Reshaping a minibinder against a phage major capsid protein

The target is a major capsid protein, or possibly one domain of it, from an unclassified phage of the Caudoviricetes.

Target sequence: MEYNNIYEKIDAVYQKSIIKINTATTHSIVRPDILVISEDVWKELLDYHRRVGNILRTFKGIPISVLVNGTDVIKFANYKVEEW

The binder is a minibinder of 93 residues, and it starts as: SLSAEEILERYLRDQIRLAKEFDEKGIDDDELFLKKLRELAKKYFSASSSKKNFVVFKGKNGGADPPKSEDLKEIIEVFAKNNKPFRDLLKAQ

Co-folded model of the target and the binder:
């Protein structure tokens, strides 16, 4: 299904990328560590965030890496960038 | 010398630090951010990057570490598919 905005498009990929853990006593989500998006997607996401009144360079708290020479790339990965 | 994997790791780290710096300082200039991002990509993905004297990421145990597992490979594949300078760097390995 087509999406109303770029956030919904990225969110659809996010939902396919998470791992849900459901036990008798625990309901948790294993979230991706990084989001790689192409420059065109990143510009659309920034425009979306500015329309809703915020400036965020993350997606749901997940760090974003921008692929400068790509087009229509949305990829979550389980690679934690070492920092701090 | 640095491998393509090590170069990509440094690019990812520095890009995330750049984004944090912009957020922390309240810098609201997307064109400047993108310009600096392109500069980072040029810095790391040039043919001479493996020979440059960067502050070398040696891994957590020091020295040259083996390549990261399957986790980084997915990112490498995305970058290789979509970024010619990075593809050329991989081929030079």

The site spans strands, helices and loops of the target. The strands offer Ser65, Lys75 and the nonpolar Val36, Val66 and Leu67. The helical part contributes Glu39, Trp42 and Arg50, and the loops add Arg57, Val68 and Tyr79. The binder meets this surface with three helices and a loop.

Each candidate carries one mutation in the binder and is compared with the parent, the best design so far. No experiment stands behind the structures or the binding outcomes; both are computed predictions.

Problem. Characterise the effect of Asp71→Ala, in helix 3, on binding to the target.

Solution. Favourable: predicted binding improves. Alanine rests against the target's Asn78 and Tyr79 just as aspartate does, and the binder's nearby Glu74 gains a salt bridge with target Lys75. A plausible reading is that a methyl group supplies the packing without the cost of drawing a carboxylate partly out of water. This candidate becomes the parent.

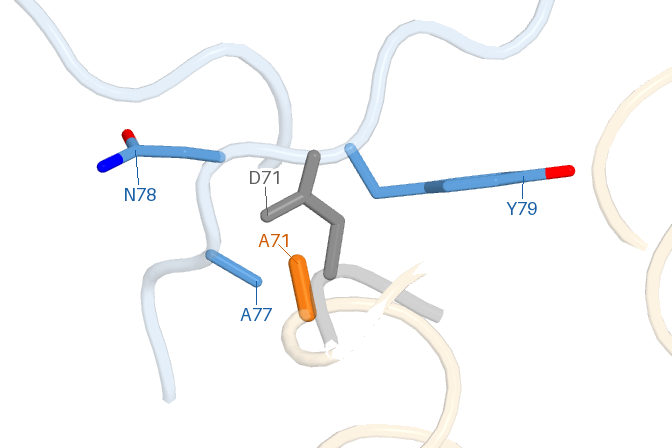
Asp71→Ala beside target Ala77, Asn78 and Tyr79, with the old side chain in gray, the new one in orange and the target's residues in blue. Here and below, any dashes link polar atoms that lie close in one sampled model; some don't hold up in repeat predictions, and the text doesn't count them.

Problem. Evaluate Leu34→His, in helix 2: better binder, worse binder, or equivalent?

Solution. Equivalent, by prediction. Histidine keeps leucine's packing against target Glu39 and Trp42 and adds a hydrogen bond to Glu39, while binder Ala41 comes to touch target Val68. The new bond may only repay the cost of taking polar groups out of water. Leu34 stays.

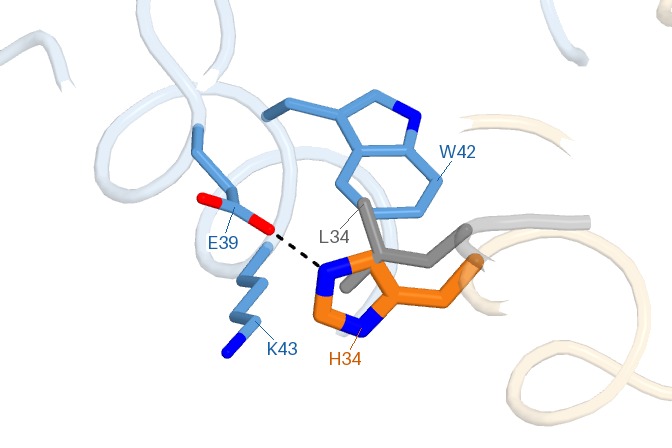
Leu34→His with target Glu39, Trp42 and Lys43.

Problem. Does Phe79→Ile, in helix 3, reduce the binder's affinity for the target?

Solution. Yes, predicted affinity falls sharply. In the parent, the phenyl ring lies against both Val36 and Leu67 of the target, whereas isoleucine reaches only Leu67. Binder Asn82 also parts from Leu67, and the backbone of binder Ile27 loses its hydrogen bond to target Arg57. Since both side chains are hydrophobic, the ring's reach and flat shape are probably what matter. Phe79 is kept.

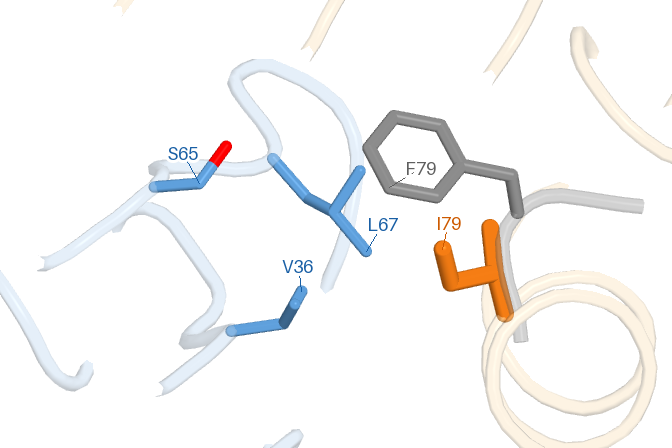
Phe79→Ile with target Val36, Ser65 and Leu67.

Problem. Compare the Ile27→Glu candidate, altered in the loop after helix 1, with the parent: which binds more tightly?

Solution. Neither; they are modelled as equivalent. Position 27 hydrogen-bonds to target Arg57 through its backbone, which glutamate does as readily as isoleucine. The added charge finds no partner on the target, and the parent stands.

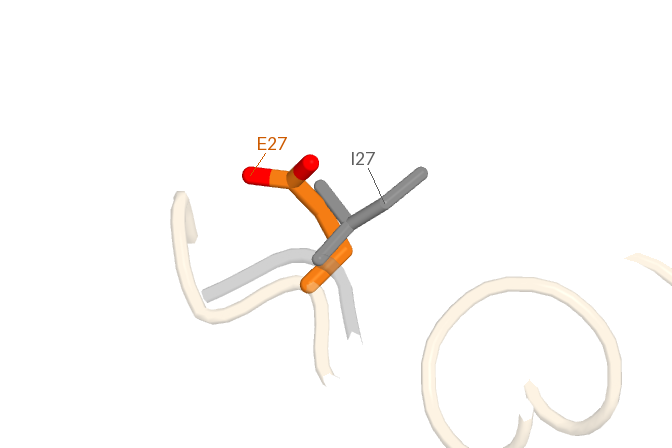
Ile27→Glu, with no target residue near enough to be drawn.

Problem. Would the binder bind better or worse after Ile27→Val?

Solution. Neither; binding is expected to be similar. Shortening this loop side chain by a carbon preserves the backbone hydrogen bond to target Arg57. Together with the glutamate result, this suggests that the side chain has little to do at the interface. Isoleucine remains.

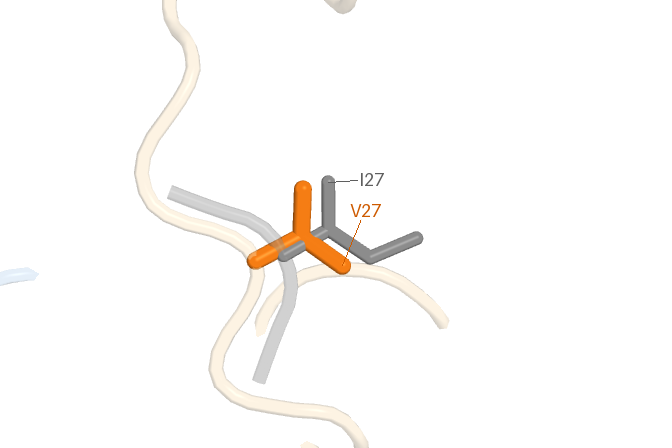
Ile27→Val, with no target residue within drawing range.

Problem. Does Leu12→Ile, in helix 1, improve complementarity with the target?

Solution. No, computed binding is unchanged. Leucine leans on target Tyr79, while isoleucine, branched closer to the backbone, meets target Ser65 instead. The exchange appears to be an even one, and Leu12 is retained.

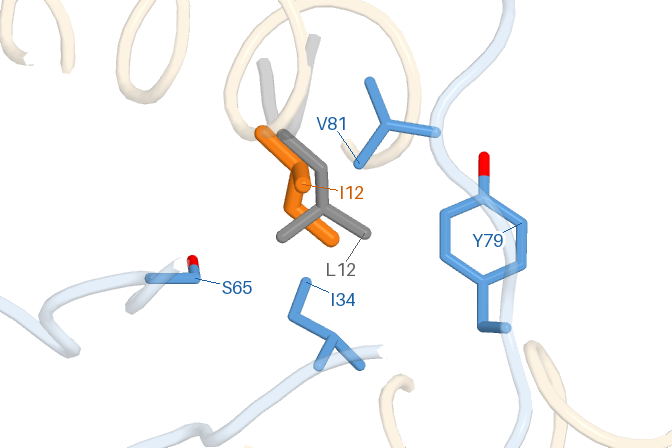
Leu12→Ile among target Ile34, Ser65, Tyr79 and Val81.

Problem. Characterise the effect on binding of Tyr11→Lys, in helix 1.

Solution. Unfavourable: predicted binding suffers. Tyrosine hydrogen-bonds to the backbone of target Val66, but lysine only grazes Ser65 and Val66. A rigid ring holds its hydroxyl in place, whereas a flexible, charged chain probably prefers the solvent and offers nothing in exchange for the lost bond. The parent keeps Tyr11.

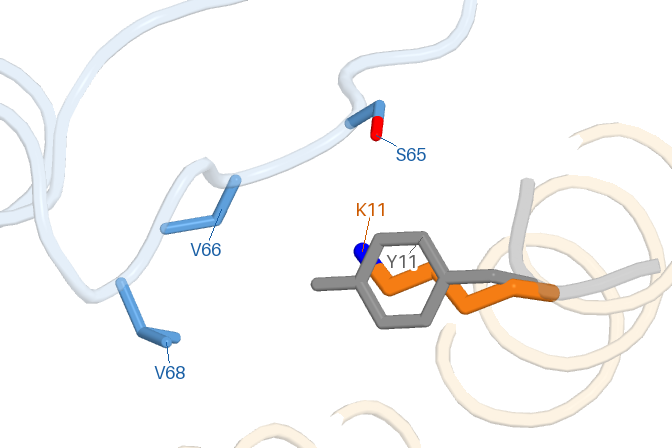
Tyr11→Lys with target Ser65, Val66 and Val68.

Problem. Evaluate Gln15→Glu, in helix 1: is the binder better, worse, or equivalent?

Solution. A better binder is predicted. Like glutamine, glutamate touches target Ser65 and hydrogen-bonds to it and to the Val66 backbone, though it no longer packs against Val66. Binder Leu37 gains contact with target Val68, and binder Arg38 no longer sits close to the like charge of target Lys43.

A carboxylate may accept these hydrogen bonds more strongly than an amide, although the shifts elsewhere could also contribute. Notice that binder Tyr11 loses its bond to the Val66 backbone here, so that bond is not indispensable. Glu15 joins Ala71 in the new parent.

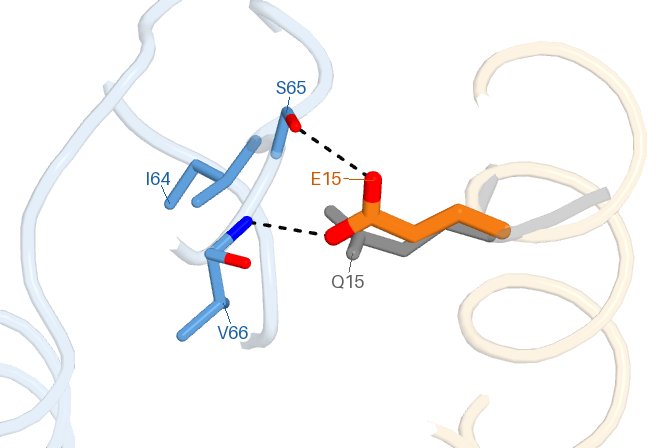
Gln15→Glu with target Ile64, Ser65 and Val66.

Problem. Does Ser69→Phe, in the loop before helix 3, reduce affinity for the target?

Solution. No, it leaves predicted affinity as it is. Serine merely brushes target Tyr79, and the much larger phenylalanine finds no lasting contact. Elsewhere, binder Asp28 trades a backbone hydrogen bond for a salt bridge with target Arg50, binder Ala71 leaves target Asn78, and binder Glu74 loses its bridge to target Lys75. These shifts seem to amount to little, and Ser69 stays.

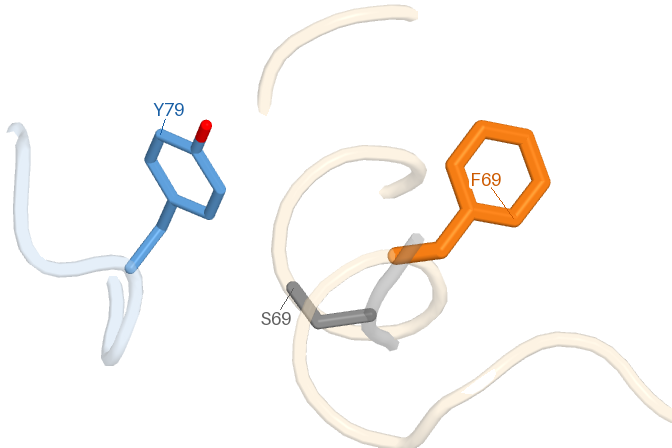
Ser69→Phe with target Tyr79.

Problem. Compare Ile27→Val, now made alongside Glu15, with the parent: which binds more tightly?

Solution. Neither; the predictions look alike. This time valine only skims target Arg57, without the backbone hydrogen bond, and the binder's neighbouring Asp28 loses its backbone bond to target Arg50. The loop can apparently shed these bonds at little cost. The mutation is not carried forward.

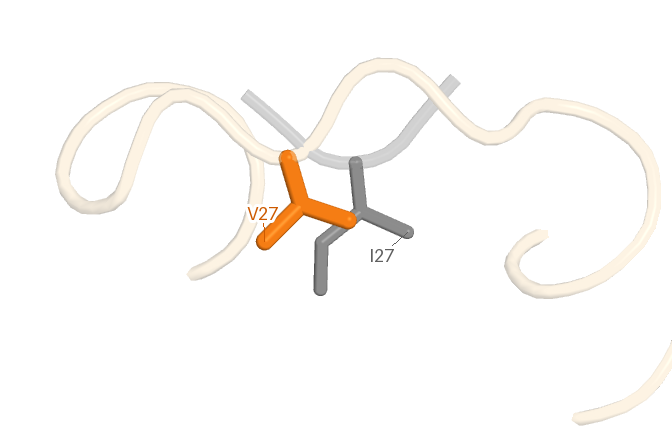
Ile27→Val, with no target residue close enough to appear.

Problem. Would the binder bind better or worse after Phe33→Tyr, in helix 2?

Solution. Better, according to the prediction. Either ring sits against target Trp42 and Arg57, and the new hydroxyl shows no hydrogen bond to the target. The differences lie elsewhere: binder Asp23 and Val78 gain packing against target Leu56 and Leu67 respectively, and binder Asp28 swaps its backbone bond to target Arg50 for a salt bridge. Binder Arg38, meanwhile, loses its bridge to target Glu39.

A more polar ring may suit a place beside arginine and let the binder settle differently, but its own contacts do not explain the gain. Tyr33 passes into the parent.

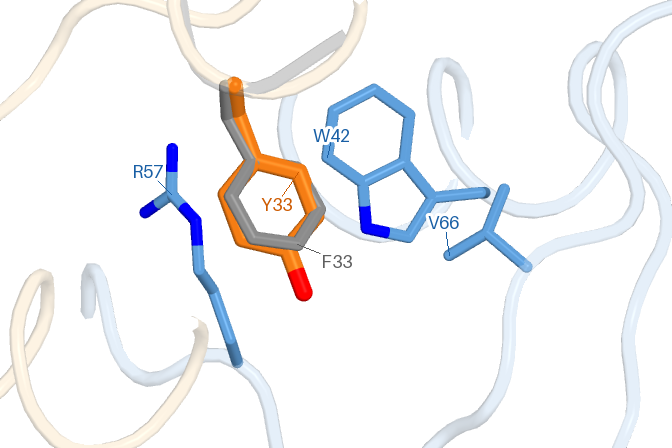
Phe33→Tyr with target Trp42, Arg57 and Val66.

Problem. Does Phe22→Tyr, in helix 1, improve complementarity at the interface?

Solution. No, modelled binding is unchanged. Both rings lie against target Arg57, the hydroxyl gains no partner, and binder Leu12 slips away from target Tyr79. The benefit of tyrosine at position 33 evidently does not extend to every ring near this arginine. Phe22 remains.

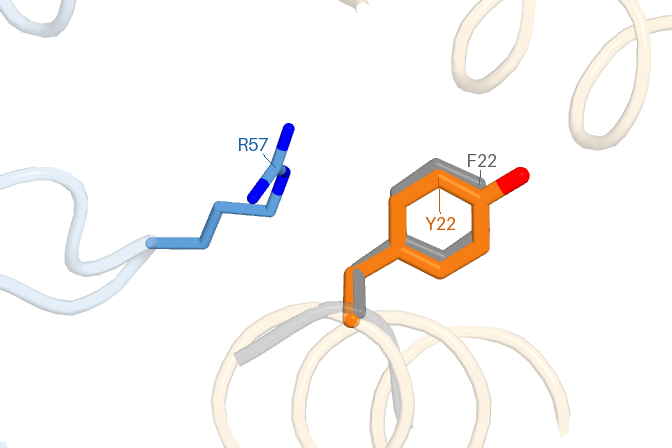
Phe22→Tyr beside target Arg57.

Problem. Characterise the effect of Leu72→Val, in helix 3, on binding.

Solution. Neutral: predicted binding is unaltered. The shorter valine still reaches target Tyr79. Around it, binder Leu12 picks up target Val81, binder Ile75 picks up target Ile34, and binder Val78 shifts from target Leu67 to Val36. This nonpolar patch seems able to repack without net gain or loss. The parent keeps Leu72.

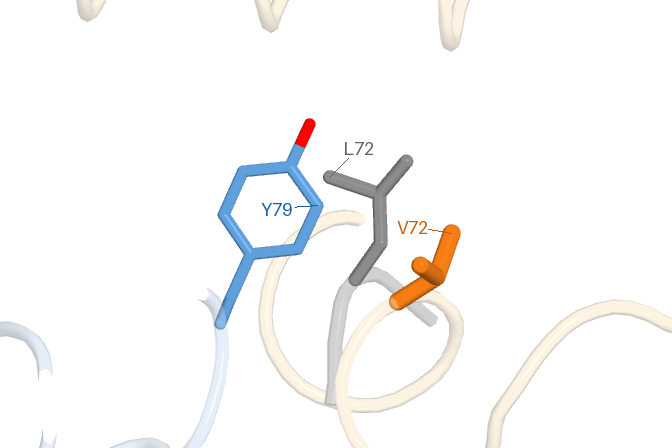
Leu72→Val beside target Tyr79.

Problem. Evaluate Asp30→Ile, in helix 2: better binder, worse binder, or equivalent?

Solution. Equivalent, as computed. Aspartate touches target Trp42 and forms salt bridges with Arg50 and Arg57. Isoleucine gives up the bridges, keeps Trp42, and spreads onto the target's Leu46, Gly53, Asn54 and Ile55. Other contacts move too: binder Phe22 turns from target Arg57 to Ile55, for example, and binder Ile16 leaves target Pro63. This region offers both charges and nonpolar surface, so new packing plausibly makes up for lost charge pairing. Asp30 is retained.

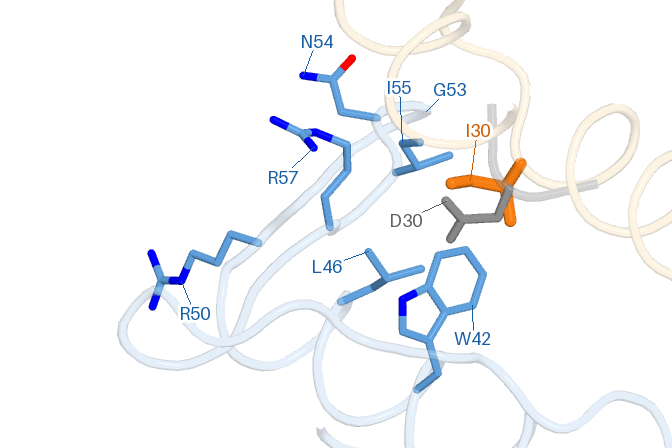
Asp30→Ile among target Trp42, Leu46, Arg50, Gly53, Asn54, Ile55 and Arg57.

Problem. Does Glu74→Thr, in helix 3, reduce the binder's affinity?

Solution. No, affinity is expected to hold. Threonine still lies against target Lys75 but cannot make glutamate's salt bridge with it. That bridge may be worth little, as often happens where water competes for both charges. The parent is unchanged.

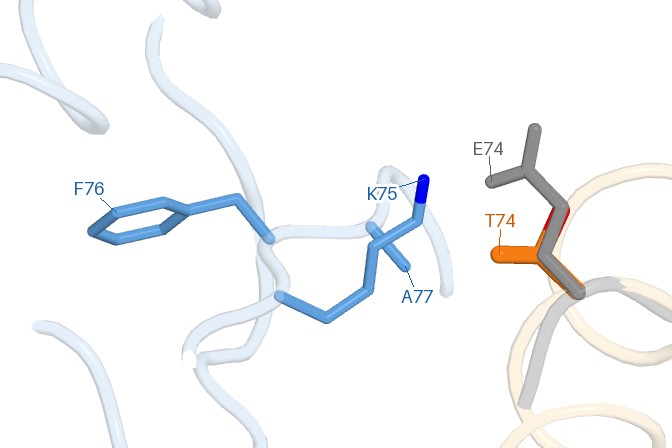
Glu74→Thr with target Lys75, Phe76 and Ala77.

Problem. Compare the Val78→Ser candidate, altered in helix 3, with the parent: which holds the target more tightly?

Solution. Neither, in the prediction. Valine nestles against target Leu67 and Lys75, while the small, polar serine makes only glancing contact with them and with Val36. Binder Glu74 also loses both its packing and its salt bridge with Lys75. This part of the interface presumably bears little of the load. Val78 stays.

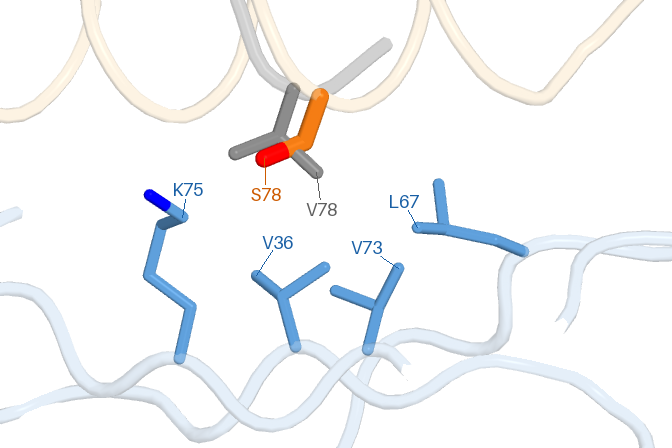
Val78→Ser with target Val36, Leu67, Val73 and Lys75.

Problem. Would binding be better or worse after Glu74→Ser, in helix 3?

Solution. Neither; it is predicted to be similar. Serine gives up the packing against target Lys75 as well as the salt bridge, and scarcely reaches that lysine or target Ala77. Threonine suggests that the charge is dispensable, and serine suggests the same of the bulk. The parent retains Glu74.

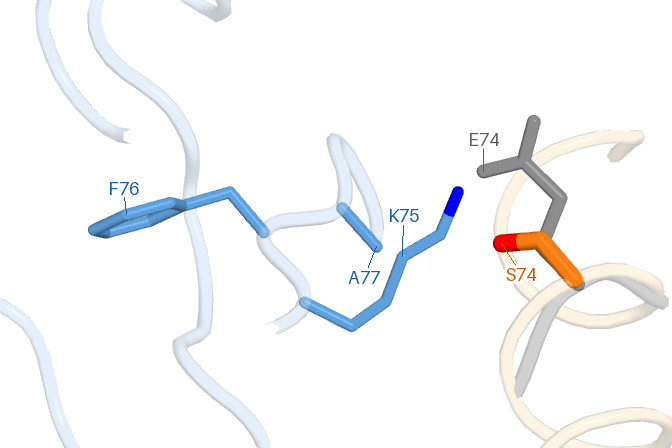
Glu74→Ser with target Lys75, Phe76 and Ala77.

Problem. Does Leu37→Arg, in helix 2, improve complementarity with the target?

Solution. No, predicted binding becomes far worse. Leucine fits against target Val66 and Val68. Arginine keeps contact with Val66, hydrogen-bonds to its backbone and forms a salt bridge with target Glu39, but loses Val68. Binder Arg38 also bridges to Glu39 while coming near the like charge of target Lys43. Farther off, binder Asp23 lets go of target Leu56 and the Arg57 backbone, and binder Asp30 moves from target Trp42 to Leu46.

The likely lesson is that new polar bonds do not repay the cost of placing a long, charged side chain on a nonpolar patch and unsettling other contacts. Leu37 is kept.

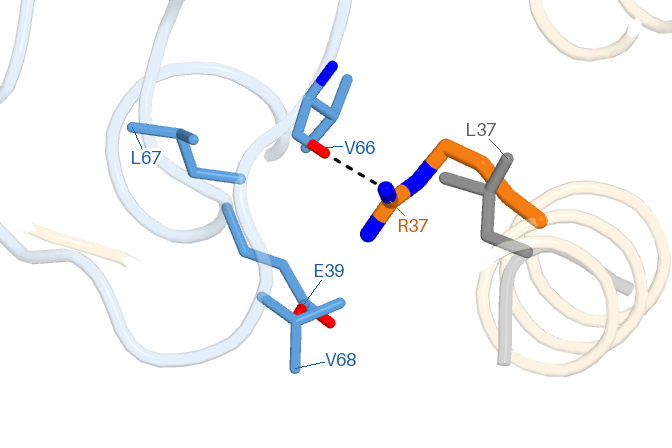
Leu37→Arg with target Glu39, Val66, Leu67 and Val68.

Problem. Characterise the effect on binding of Val78→Ala, in helix 3.

Solution. Neutral: computed binding is about the same. Valine's packing against target Leu67 and Lys75 gives way to a faint touch on Val36 and Leu67. As with serine, trimming this side chain seems to cost little, and the parent stands.

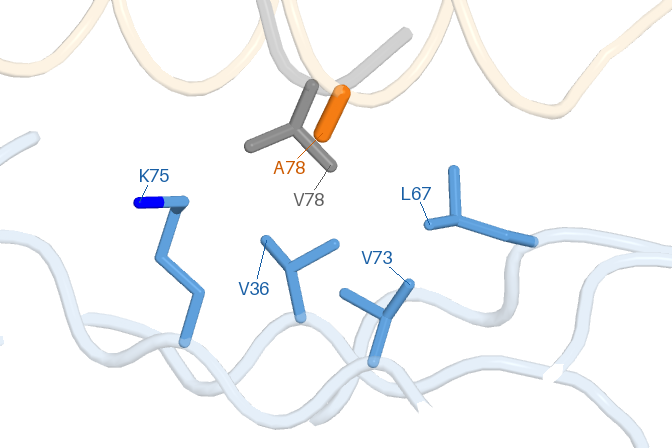
Val78→Ala with target Val36, Leu67, Val73 and Lys75.

The best design overall combines Asp71→Ala, Gln15→Glu and Phe33→Tyr. It is predicted to bind far better than the starting design, and its interface is modelled with confidence.

Final sequence: SLSAEEILERYLRDEIRLAKEFDEKGIDDDELYLKKLRELAKKYFSASSSKKNFVVFKGKNGGADPPKSEALKEIIEVFAKNNKPFRDLLKAQ

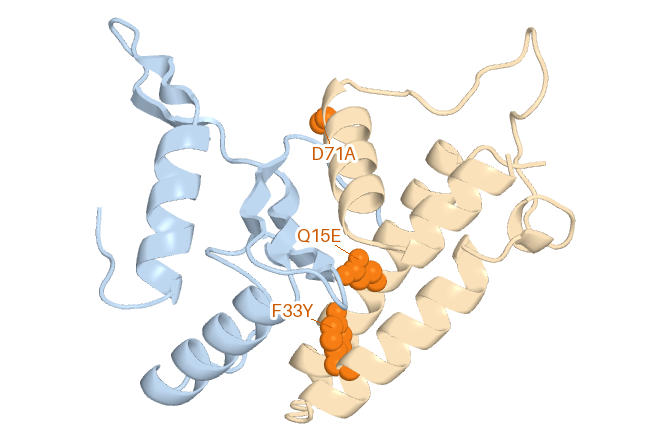
The whole final complex, with the target in pale blue, the binder in pale orange and the side chains that differ from the start as orange spheres.

What, then, does this target want from a binder? The predictions most clearly favour well-fitted hydrophobic side chains on and beside its strands: phenylalanine at binder position 79 against target Leu67, and leucine at 37 against target Val66 and Val68. They also favour glutamate at 15, hydrogen-bonded to target Ser65 and the Val66 backbone, tyrosine at 33 against target Trp42 and Arg57, and a small, uncharged alanine at 71 beside target Asn78 and Tyr79.

They leave latitude at binder positions 27, 69, 74 and 78, and accept similar side chains at 12, 22 and 72. Position 34 takes leucine or histidine, and position 30 can either pair with the target's arginines or pack on the surface beside them.

They argue against exchanging the ring at 79 for a smaller branched chain, putting arginine at 37, or replacing the tyrosine at 11 with lysine. On this surface, the predictions favour preserving the nonpolar fit at 37 and 79 over collecting extra hydrogen bonds and salt bridges.